The surface this nanobody covered on its target, a phage tail assembly chaperone (protein E, or 41 or 14), was a patch of helices and a connecting loop, with aromatic and aliphatic side chains set among charged ones.

Target sequence: MLSRESILAADDLPREEVSIPEWNGTVFVQTMTGTERDRLEAAYNKEPGKDFRARMAVATVCDETGKRLFSEKDILPLGTKSAAALDRILEVAMRLSAFTKKDVDALEGNSNASPSEDSASSSH

Starting nanobody: QVQLQESGGGLVQPGGSLRLSCAASGFAFDVTDMYWVRQAPGEGREWVSVIIFLEGRTYYADSVKGRFTIARDNVKNTLYLLMDSLKSDDTAVYYCAAAVLDLSRGRLRLHWGQGTQVTVSS

Here is the predicted structure of the unmutated complex.
């Protein structure tokens, strides 16, 4: 049985080191807290797509201890940085956030039926 | 509100060409993977092509490779399918689809347009 204390003490934000060649180094990308996700959602709903790469980086990029490197004031400066670098961060952030893509996977797996198993499985 | 509206379908002879358009709004178009999917009469939906936001990579089903080209215009929020060398087997309703981020549910969800009919007939 979980307790209030064990829940609040849990280290529950997985993170992954990401190489950023454009910046000659690495950062960590960590999943979002409930508050960070609420803030990201509010901004997205207000202006879908605006500064999205930068906002995702603010919400997820951290050091090796999980401490965030950026805050809201960094959105505009981050927006001036390499899109390829920010896309490396974005890709990991979306994967770690466990965004379920069941419908998308079914679509991609539902290409032409083929007796071969190379592109899409039709065998039992 | 996610909106996808296809246009440009019609009747065309074998060997002909068409350009389909899909006007999109209500989501972050330039960071969203976009699809063309078709459904022939009496069949399930068949994946045709995808353009992935990362590096703008494009992929095609074997049945259309070399004949169809997917493209997008991030300024106009419009997806295109350029179809060349059309065959009778290409007759279908063509749908635009978007794998849109649903932050409140923590998932990518497919959103679909209403479709545009393409008929290839001699």
């Amino acid at each position: 049985m979980l307790s209030r204390e064990s829940i609040l003490a849990a280290d529950d934000l997985p993170r992954e080191e990401v190489s950023i060649p454009e910046w000659n180094g690495t950062v960590f990308v960590q999943t979002m807290t409930g508050t960070e996700r609420d803030r990201l959602e509010a901004a997205y709903n207000k202006e879908p797509g605006k500064d999205f790469r930068a906002r995702m980086a603010v919400a997820t990029v951290c050091d090796e201890t999980g401490k965030r490197l950026f805050s809201e004031k960094d959105i505009l400066p981050l927006g001036t940085k390499s899109a390829a670098a920010l896309d490396r961060i974005l890709e990991v952030a979306m994967r770690l956030s466990a965004f379920t893509k069941k419908d998308v996977d079914a679509l991609e797996g539902n290409s032409n039926a083929s007796p071969s198993e190379d592109s899409a499985s039709s065998s039992h | 509100q996610v909106q996808l509206q296809e246009s440009g379908g019609g009747l065309v002879q074998p060997g002909g060409s068409l350009r389909l358009s899909c006007a999109a709004s209500g989501f972050a178009f330039d960071v969203t993977d976009m699809y063309w999917v078709r459904q022939a009469p009496g069949e399930g939906r068949e994946w045709v092509s995808v353009i992935i936001f990362l590096e703008g990579r494009t992929y095609y089903a074997d049945s259309v490779k070399g004949r169809f080209t997917i493209a997008r215009d991030n300024v106009k929020n419009t997806l295109y399918l350029l179809m060349d060398s059309l065959k009778s087997d290409d007759t279908a309703v063509y749908y635009c689809a978007a794998a849109v981020l649903d932050l409140s549910r923590g998932r990518l969800r497919l959103h679909w347009g209403q479709g545009t009919q393409v008929t290839v007939s001699s």

All structures and outcomes here were computed, and none was confirmed by experiment. Residues are numbered sequentially along each chain, without an antibody numbering scheme. Each variant changed the current lead, the best nanobody so far.

G106F/R107F came out behind the starting design in the prediction. In the binder's CDR3 loop, Gly106 had made a backbone hydrogen bond with target Thr100, and Arg107 had rested against the same residue. Two aromatic rings may have disturbed this pairing, but the variant could not be placed reliably.

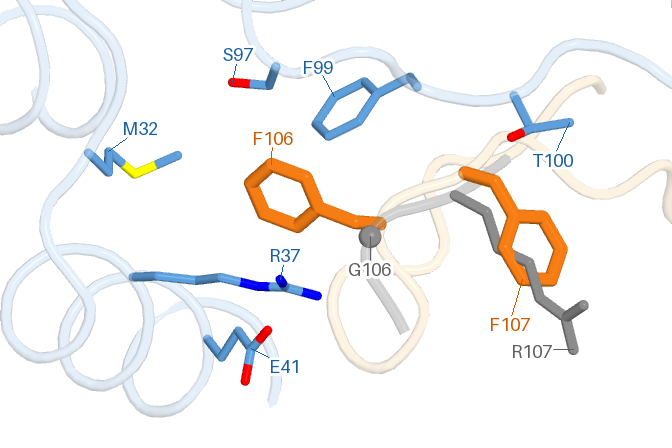
G106F/R107F near target Arg37, Phe99 and Thr100, with old side chains gray, new ones orange and target residues blue. These views use one predicted model apiece and draw its polar contacts as dashes; a bond that most other predictions lack is treated as absent in the text.

G26V/S104Q was a far poorer predicted binder. Binder Gly26 had only grazed target Pro48, and binder Ser104 had brushed target Arg37 and Glu41. The variant had no trustworthy pose, and such faint contacts do not explain the loss.

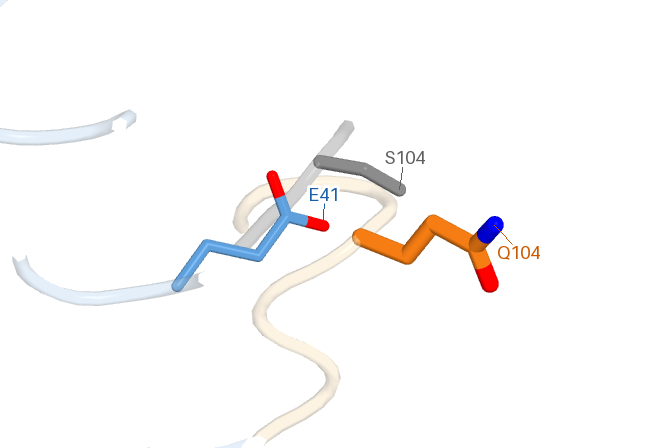
S104Q beside target Glu41.

L101V left the prediction about level and was not kept. The shorter valine still reached target Phe52 and Phe99 and added target Tyr44, while binder Ala28 stopped packing against that tyrosine. Either aliphatic side chain seemed to serve in this setting.

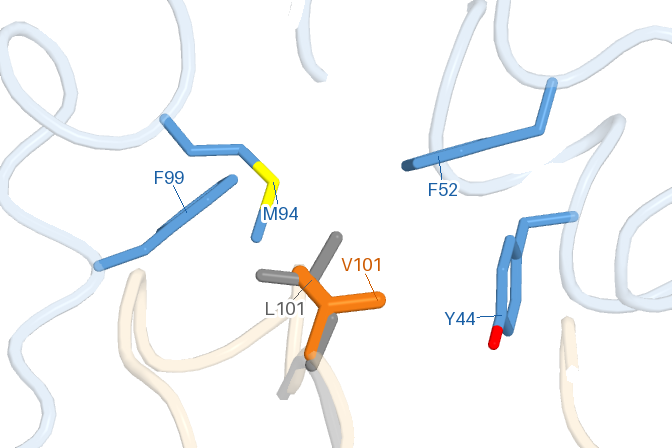
L101V among target Tyr44, Phe52, Met94 and Phe99.

F53L/L54S, in CDR2, was expected to hurt. Binder Phe53 had leaned on target Leu90, and binder Leu54 on target Asp87 and Glu91. Shrinking both probably left less nonpolar surface to cover that helix, although no dependable pose emerged.

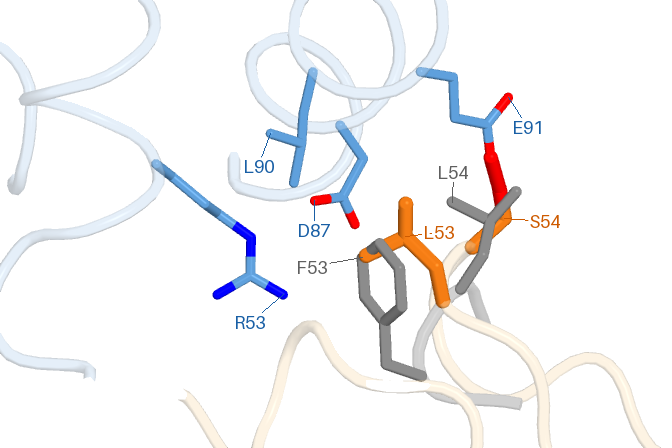
F53L/L54S near target Arg53, Asp87, Leu90 and Glu91.

F27I/G106D fell behind in the prediction. Binder Phe27 had skimmed target Tyr44 and Pro48, while binder Gly106 had paired with target Thr100. Aspartate adds charge and restricts the backbone, either of which might have mattered, but the variant's placement was uncertain.

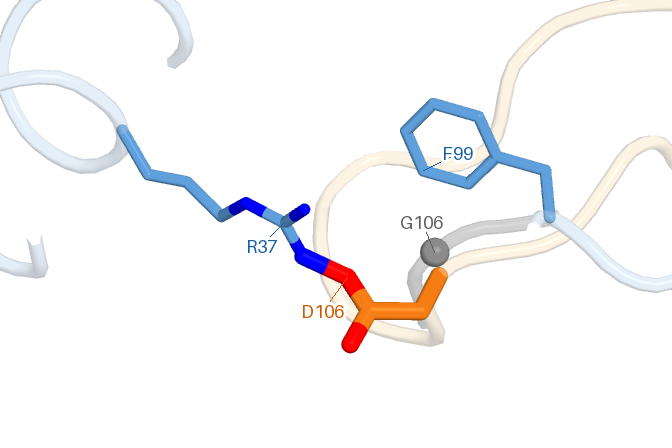
G106D near target Arg37 and Phe99.

V31I/R109D came out ahead in the prediction and became the current lead. Binder Ile31 lay against target Phe52 as valine had, and binder position 109 had no steady contact before or after. The differences appeared elsewhere: binder Arg57 gained a salt bridge to target Glu91, binder Tyr59 met target Pro115, and binder Leu101 gained a backbone hydrogen bond to target Tyr44, which binder Ala28 released. The interface seemed to have resettled, though neither change can be credited alone.

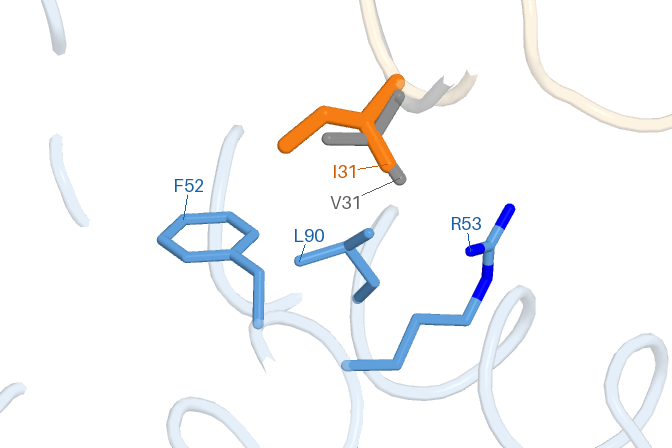
V31I beside target Phe52, Arg53 and Leu90.

E55D/G56S/L103F made a poorer predicted binder than the new lead. Binder Asp55 and Ser56 had no lasting contacts. Binder Phe103 kept leucine's backbone hydrogen bond to target Arg37 and its packing against target Leu40, Glu41, Tyr44 and Phe99, and also reached target Phe52. Yet the pose shifted, and the binder lost the Arg57 salt bridge and Leu101 hydrogen bond. An extra contact in one place can come with losses in others.

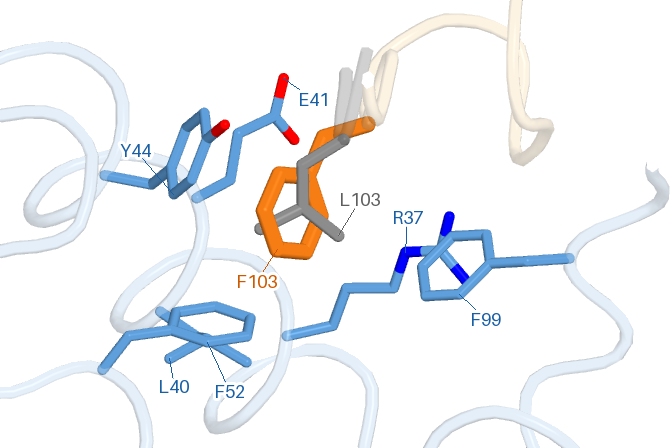
L103F among target Leu40, Glu41, Tyr44, Phe52 and Phe99.

L101V, tried again on the current lead, came out behind in the prediction. Here leucine had spanned target Tyr44, Phe52, Met94 and Phe99. Valine held only Met94 and lost the hydrogen bond to Tyr44 as the binder moved. Leucine's reach apparently mattered more once it engaged this whole hydrophobic cluster, so a change that had been neutral in one background was costly in another.

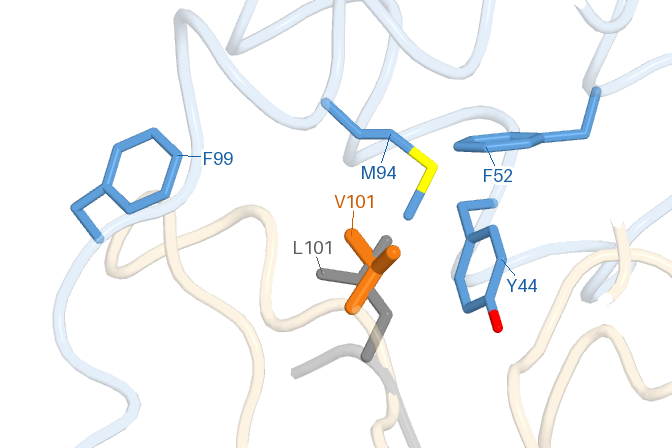
L101V with target Tyr44, Phe52, Met94 and Phe99.

Y35I was expected to hurt badly. Binder Tyr35 had packed against target Leu107 and Glu108 and hydrogen-bonded to the glutamate. Isoleucine, with neither ring nor hydroxyl, scarcely reached Leu107. The pose shifted, and binder framework residues Val37 and Trp47 lost contacts too. This single change suggests that the tyrosine anchored that target helix.

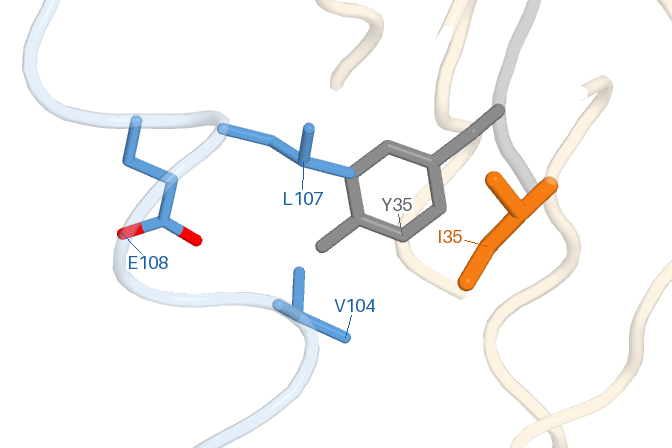
Y35I near target Val104, Leu107 and Glu108.

The prediction put Y59W/L110R behind. Binder Leu110 had covered target Asp103, Val104 and Leu107, whereas arginine made a salt bridge to Asp103 and a hydrogen bond to the backbone of target Ser116. Binder position 59 traded target Pro115 and Ser116 for Leu107. In the altered pose, binder Tyr35 lost its hold on target Leu107 and Glu108, which may have outweighed the new polar contacts.

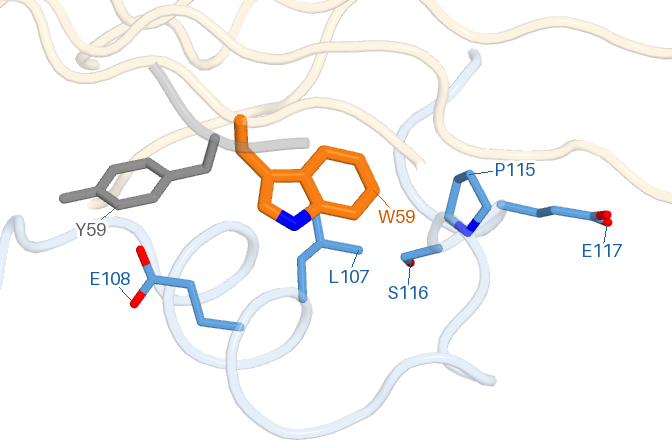
Y59W with target Leu107, Glu108, Pro115 and Ser116.

G56Y/L101W came out far behind in the prediction. Binder Gly56 had only brushed the target's tail, while binder Leu101 had sat in the hydrophobic cluster. Tryptophan may have been too large for that space, but there was no convincing pose, and the tyrosine could share the blame.

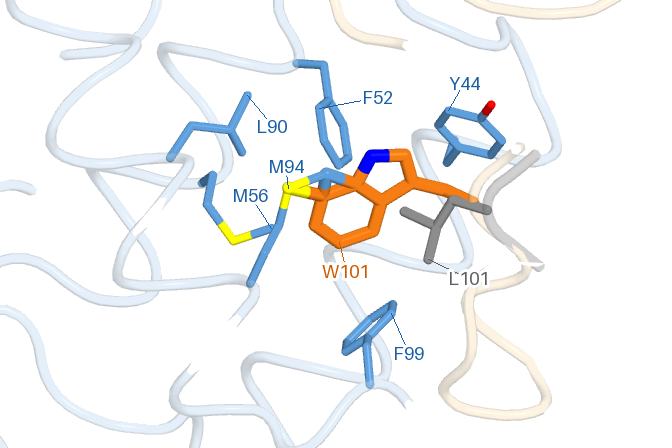
L101W among target Tyr44, Phe52, Met94 and Phe99.

I31P/Y59F/L103Q was a much poorer predicted binder. Binder Ile31 had contacted target Phe52, binder Tyr59 target Pro115 and Ser116, and binder Leu103 the patch around target Tyr44 and Phe99. Proline could have distorted CDR1, and polar glutamine may have suited that patch badly. With the placement unresolved, both remain guesses.

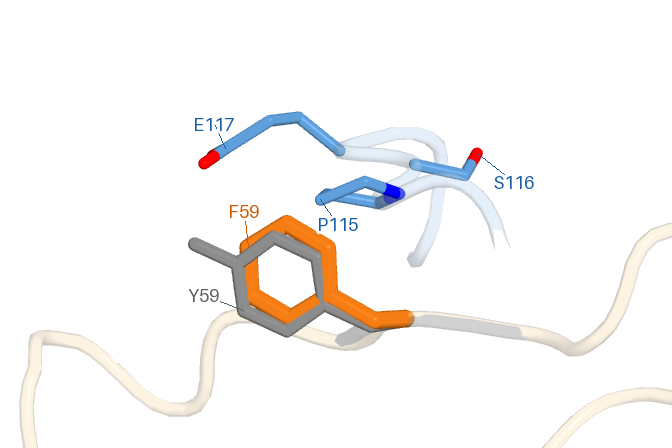
Y59F, laid onto the earlier design's pose, near target Pro115, Ser116 and Glu117.

G56L/G106L was expected to hurt. Binder Leu56 found no steady partner, while binder Leu106 kept the backbone bond with target Thr100 and added packing against target Arg37 and Phe99. These contacts do not explain the decline, though either glycine may have allowed a loop shape that leucine disfavors.

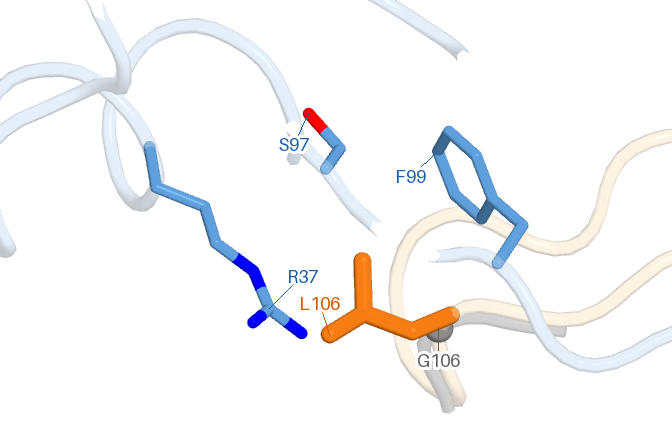
G106L near target Arg37, Ser97 and Phe99.

L103F/L108T trailed the current lead in the prediction. Binder Phe103 again added target Phe52. Binder Leu108 had made a backbone bond with target Thr100 and rested on target Lys101, and threonine lost both. The pose shifted, also separating binder Tyr35 from target Glu108. A looser hold on the target loop is a plausible cause, but both variants with Phe103 had moved, so the ring may have contributed.

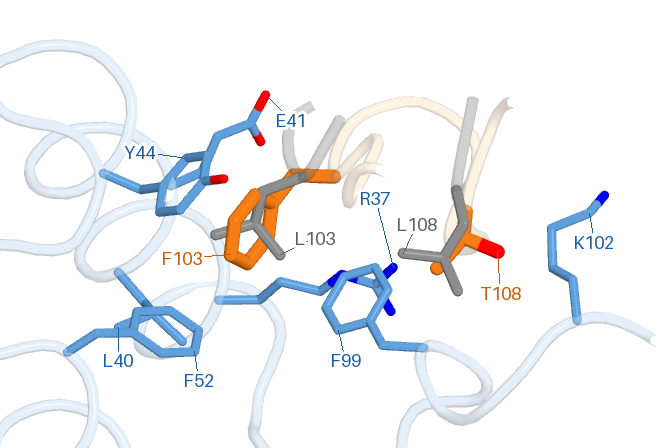
L103F/L108T with target Arg37, Tyr44, Phe52, Phe99 and Lys102.

R57S made little predicted difference, and the lead kept its arginine. Serine gave up the salt bridge to target Glu91 and packing against target Glu117, barely reaching target Ala120. The bridge therefore seemed dispensable, and its loss was probably not the main trouble in earlier variants.

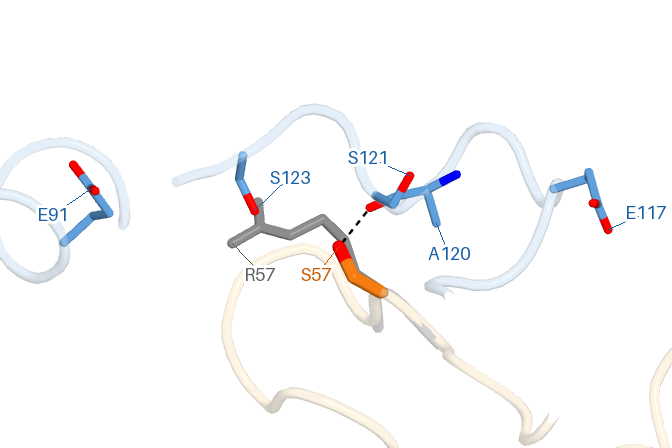
R57S near target Glu91, Glu117 and Ala120.

I52Y was a better predicted binder and became the current lead. Binder Ile52 had made no steady contact, but the longer tyrosine hydrogen-bonded to target Glu108. A carboxylate can accept several hydrogen bonds, and giving this one a partner in addition to binder Tyr35 likely explains the gain.

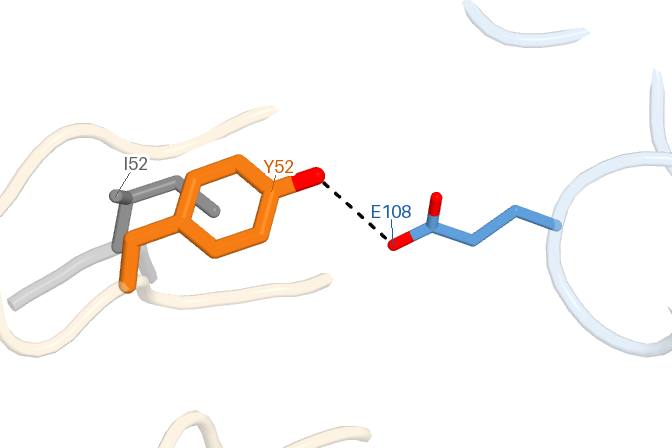
I52Y beside target Glu108.

L101Y/S104D/G106R landed far behind in the prediction. The replaced binder residues had all made hydrogen bonds, to target Tyr44, Asn45 and Thr100 respectively. No reliable pose was found. Tyrosine may have crowded the hydrophobic cluster, and aspartate may have been repelled by nearby target Glu41.

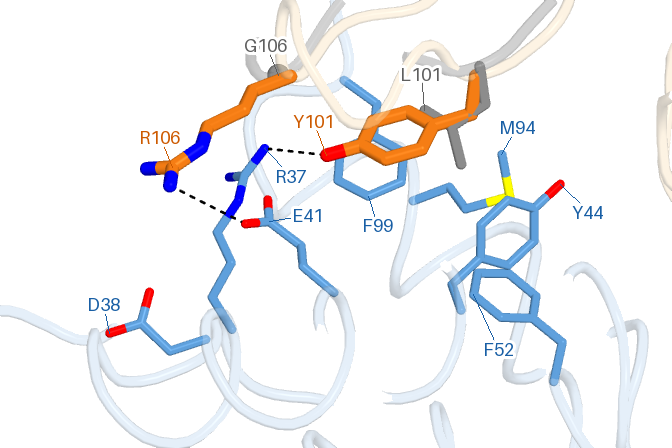
L101Y and G106R with target Arg37, Glu41, Tyr44, Phe52 and Phe99.

L103I/R105L/L108F was expected to help, and the changes were kept. Binder Ile103 retained leucine's contacts except target Leu40, and binder Leu105 just grazed target Arg37, where arginine had had no steady contact. Binder Phe108 kept target Thr100 and Lys101, extended onto target Met94 and Phe99, and added a backbone bond with target Lys102. Binder Leu101 and Ser104 lost their hydrogen bonds. The ring's wider packing and extra backbone pairing are the likeliest source of the gain, though L108F was never tested alone.

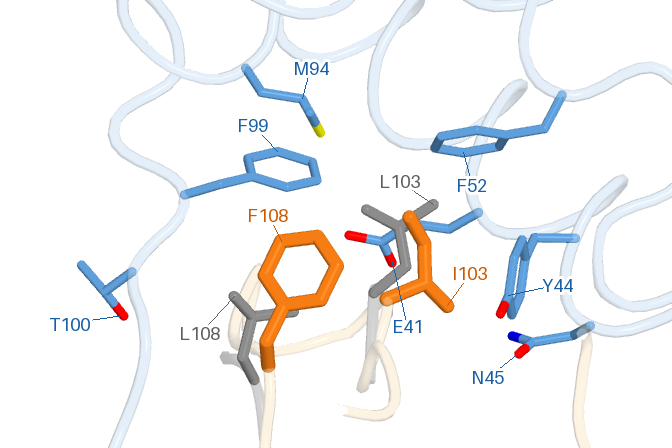
L103I and L108F with target Glu41, Tyr44, Met94, Phe99 and Thr100.

That variant was the best overall, carrying V31I/I52Y/L103I/R105L/L108F/R109D. It came out far ahead of the start in the prediction, with moderate confidence in its modelled interface.

Final nanobody: QVQLQESGGGLVQPGGSLRLSCAASGFAFDITDMYWVRQAPGEGREWVSVIYFLEGRTYYADSVKGRFTIARDNVKNTLYLLMDSLKSDDTAVYYCAAAVLDISLGRFDLHWGQGTQVTVSS

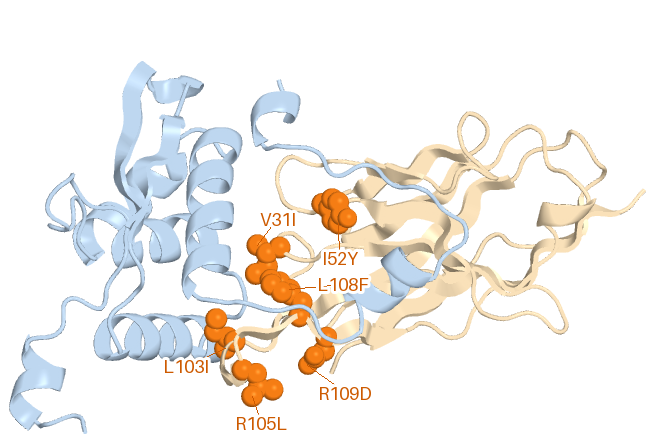
The whole final complex, with the target pale blue, the binder pale orange and side chains that differ from the start as orange spheres.

The predictions favor well-sized hydrophobic side chains against target Tyr44, Phe52, Met94 and Phe99, supplied here by binder Ile31, Leu101, Ile103 and Phe108. They also favor backbone pairing of binder positions 106 and 108 with the target loop at Thr100 and Lys102. Target Glu108 appears to want hydrogen-bonding tyrosines at binder positions 35 and 52. Nonpolar binder residues complete the interface, with Val37, Trp47, Leu110 and Trp112 around target Leu107, and binder Phe53 and Leu54 over target Leu90.

The clearest things to avoid in the binder are trading Tyr35 for isoleucine and shortening a fully engaged Leu101. Less certain, because they were tried only in combination, are aromatic rings at 101 or 103, polar residues at 103 or 108, arginine at 110, smaller side chains at 53 and 54, and replacements for Gly56 or Gly106.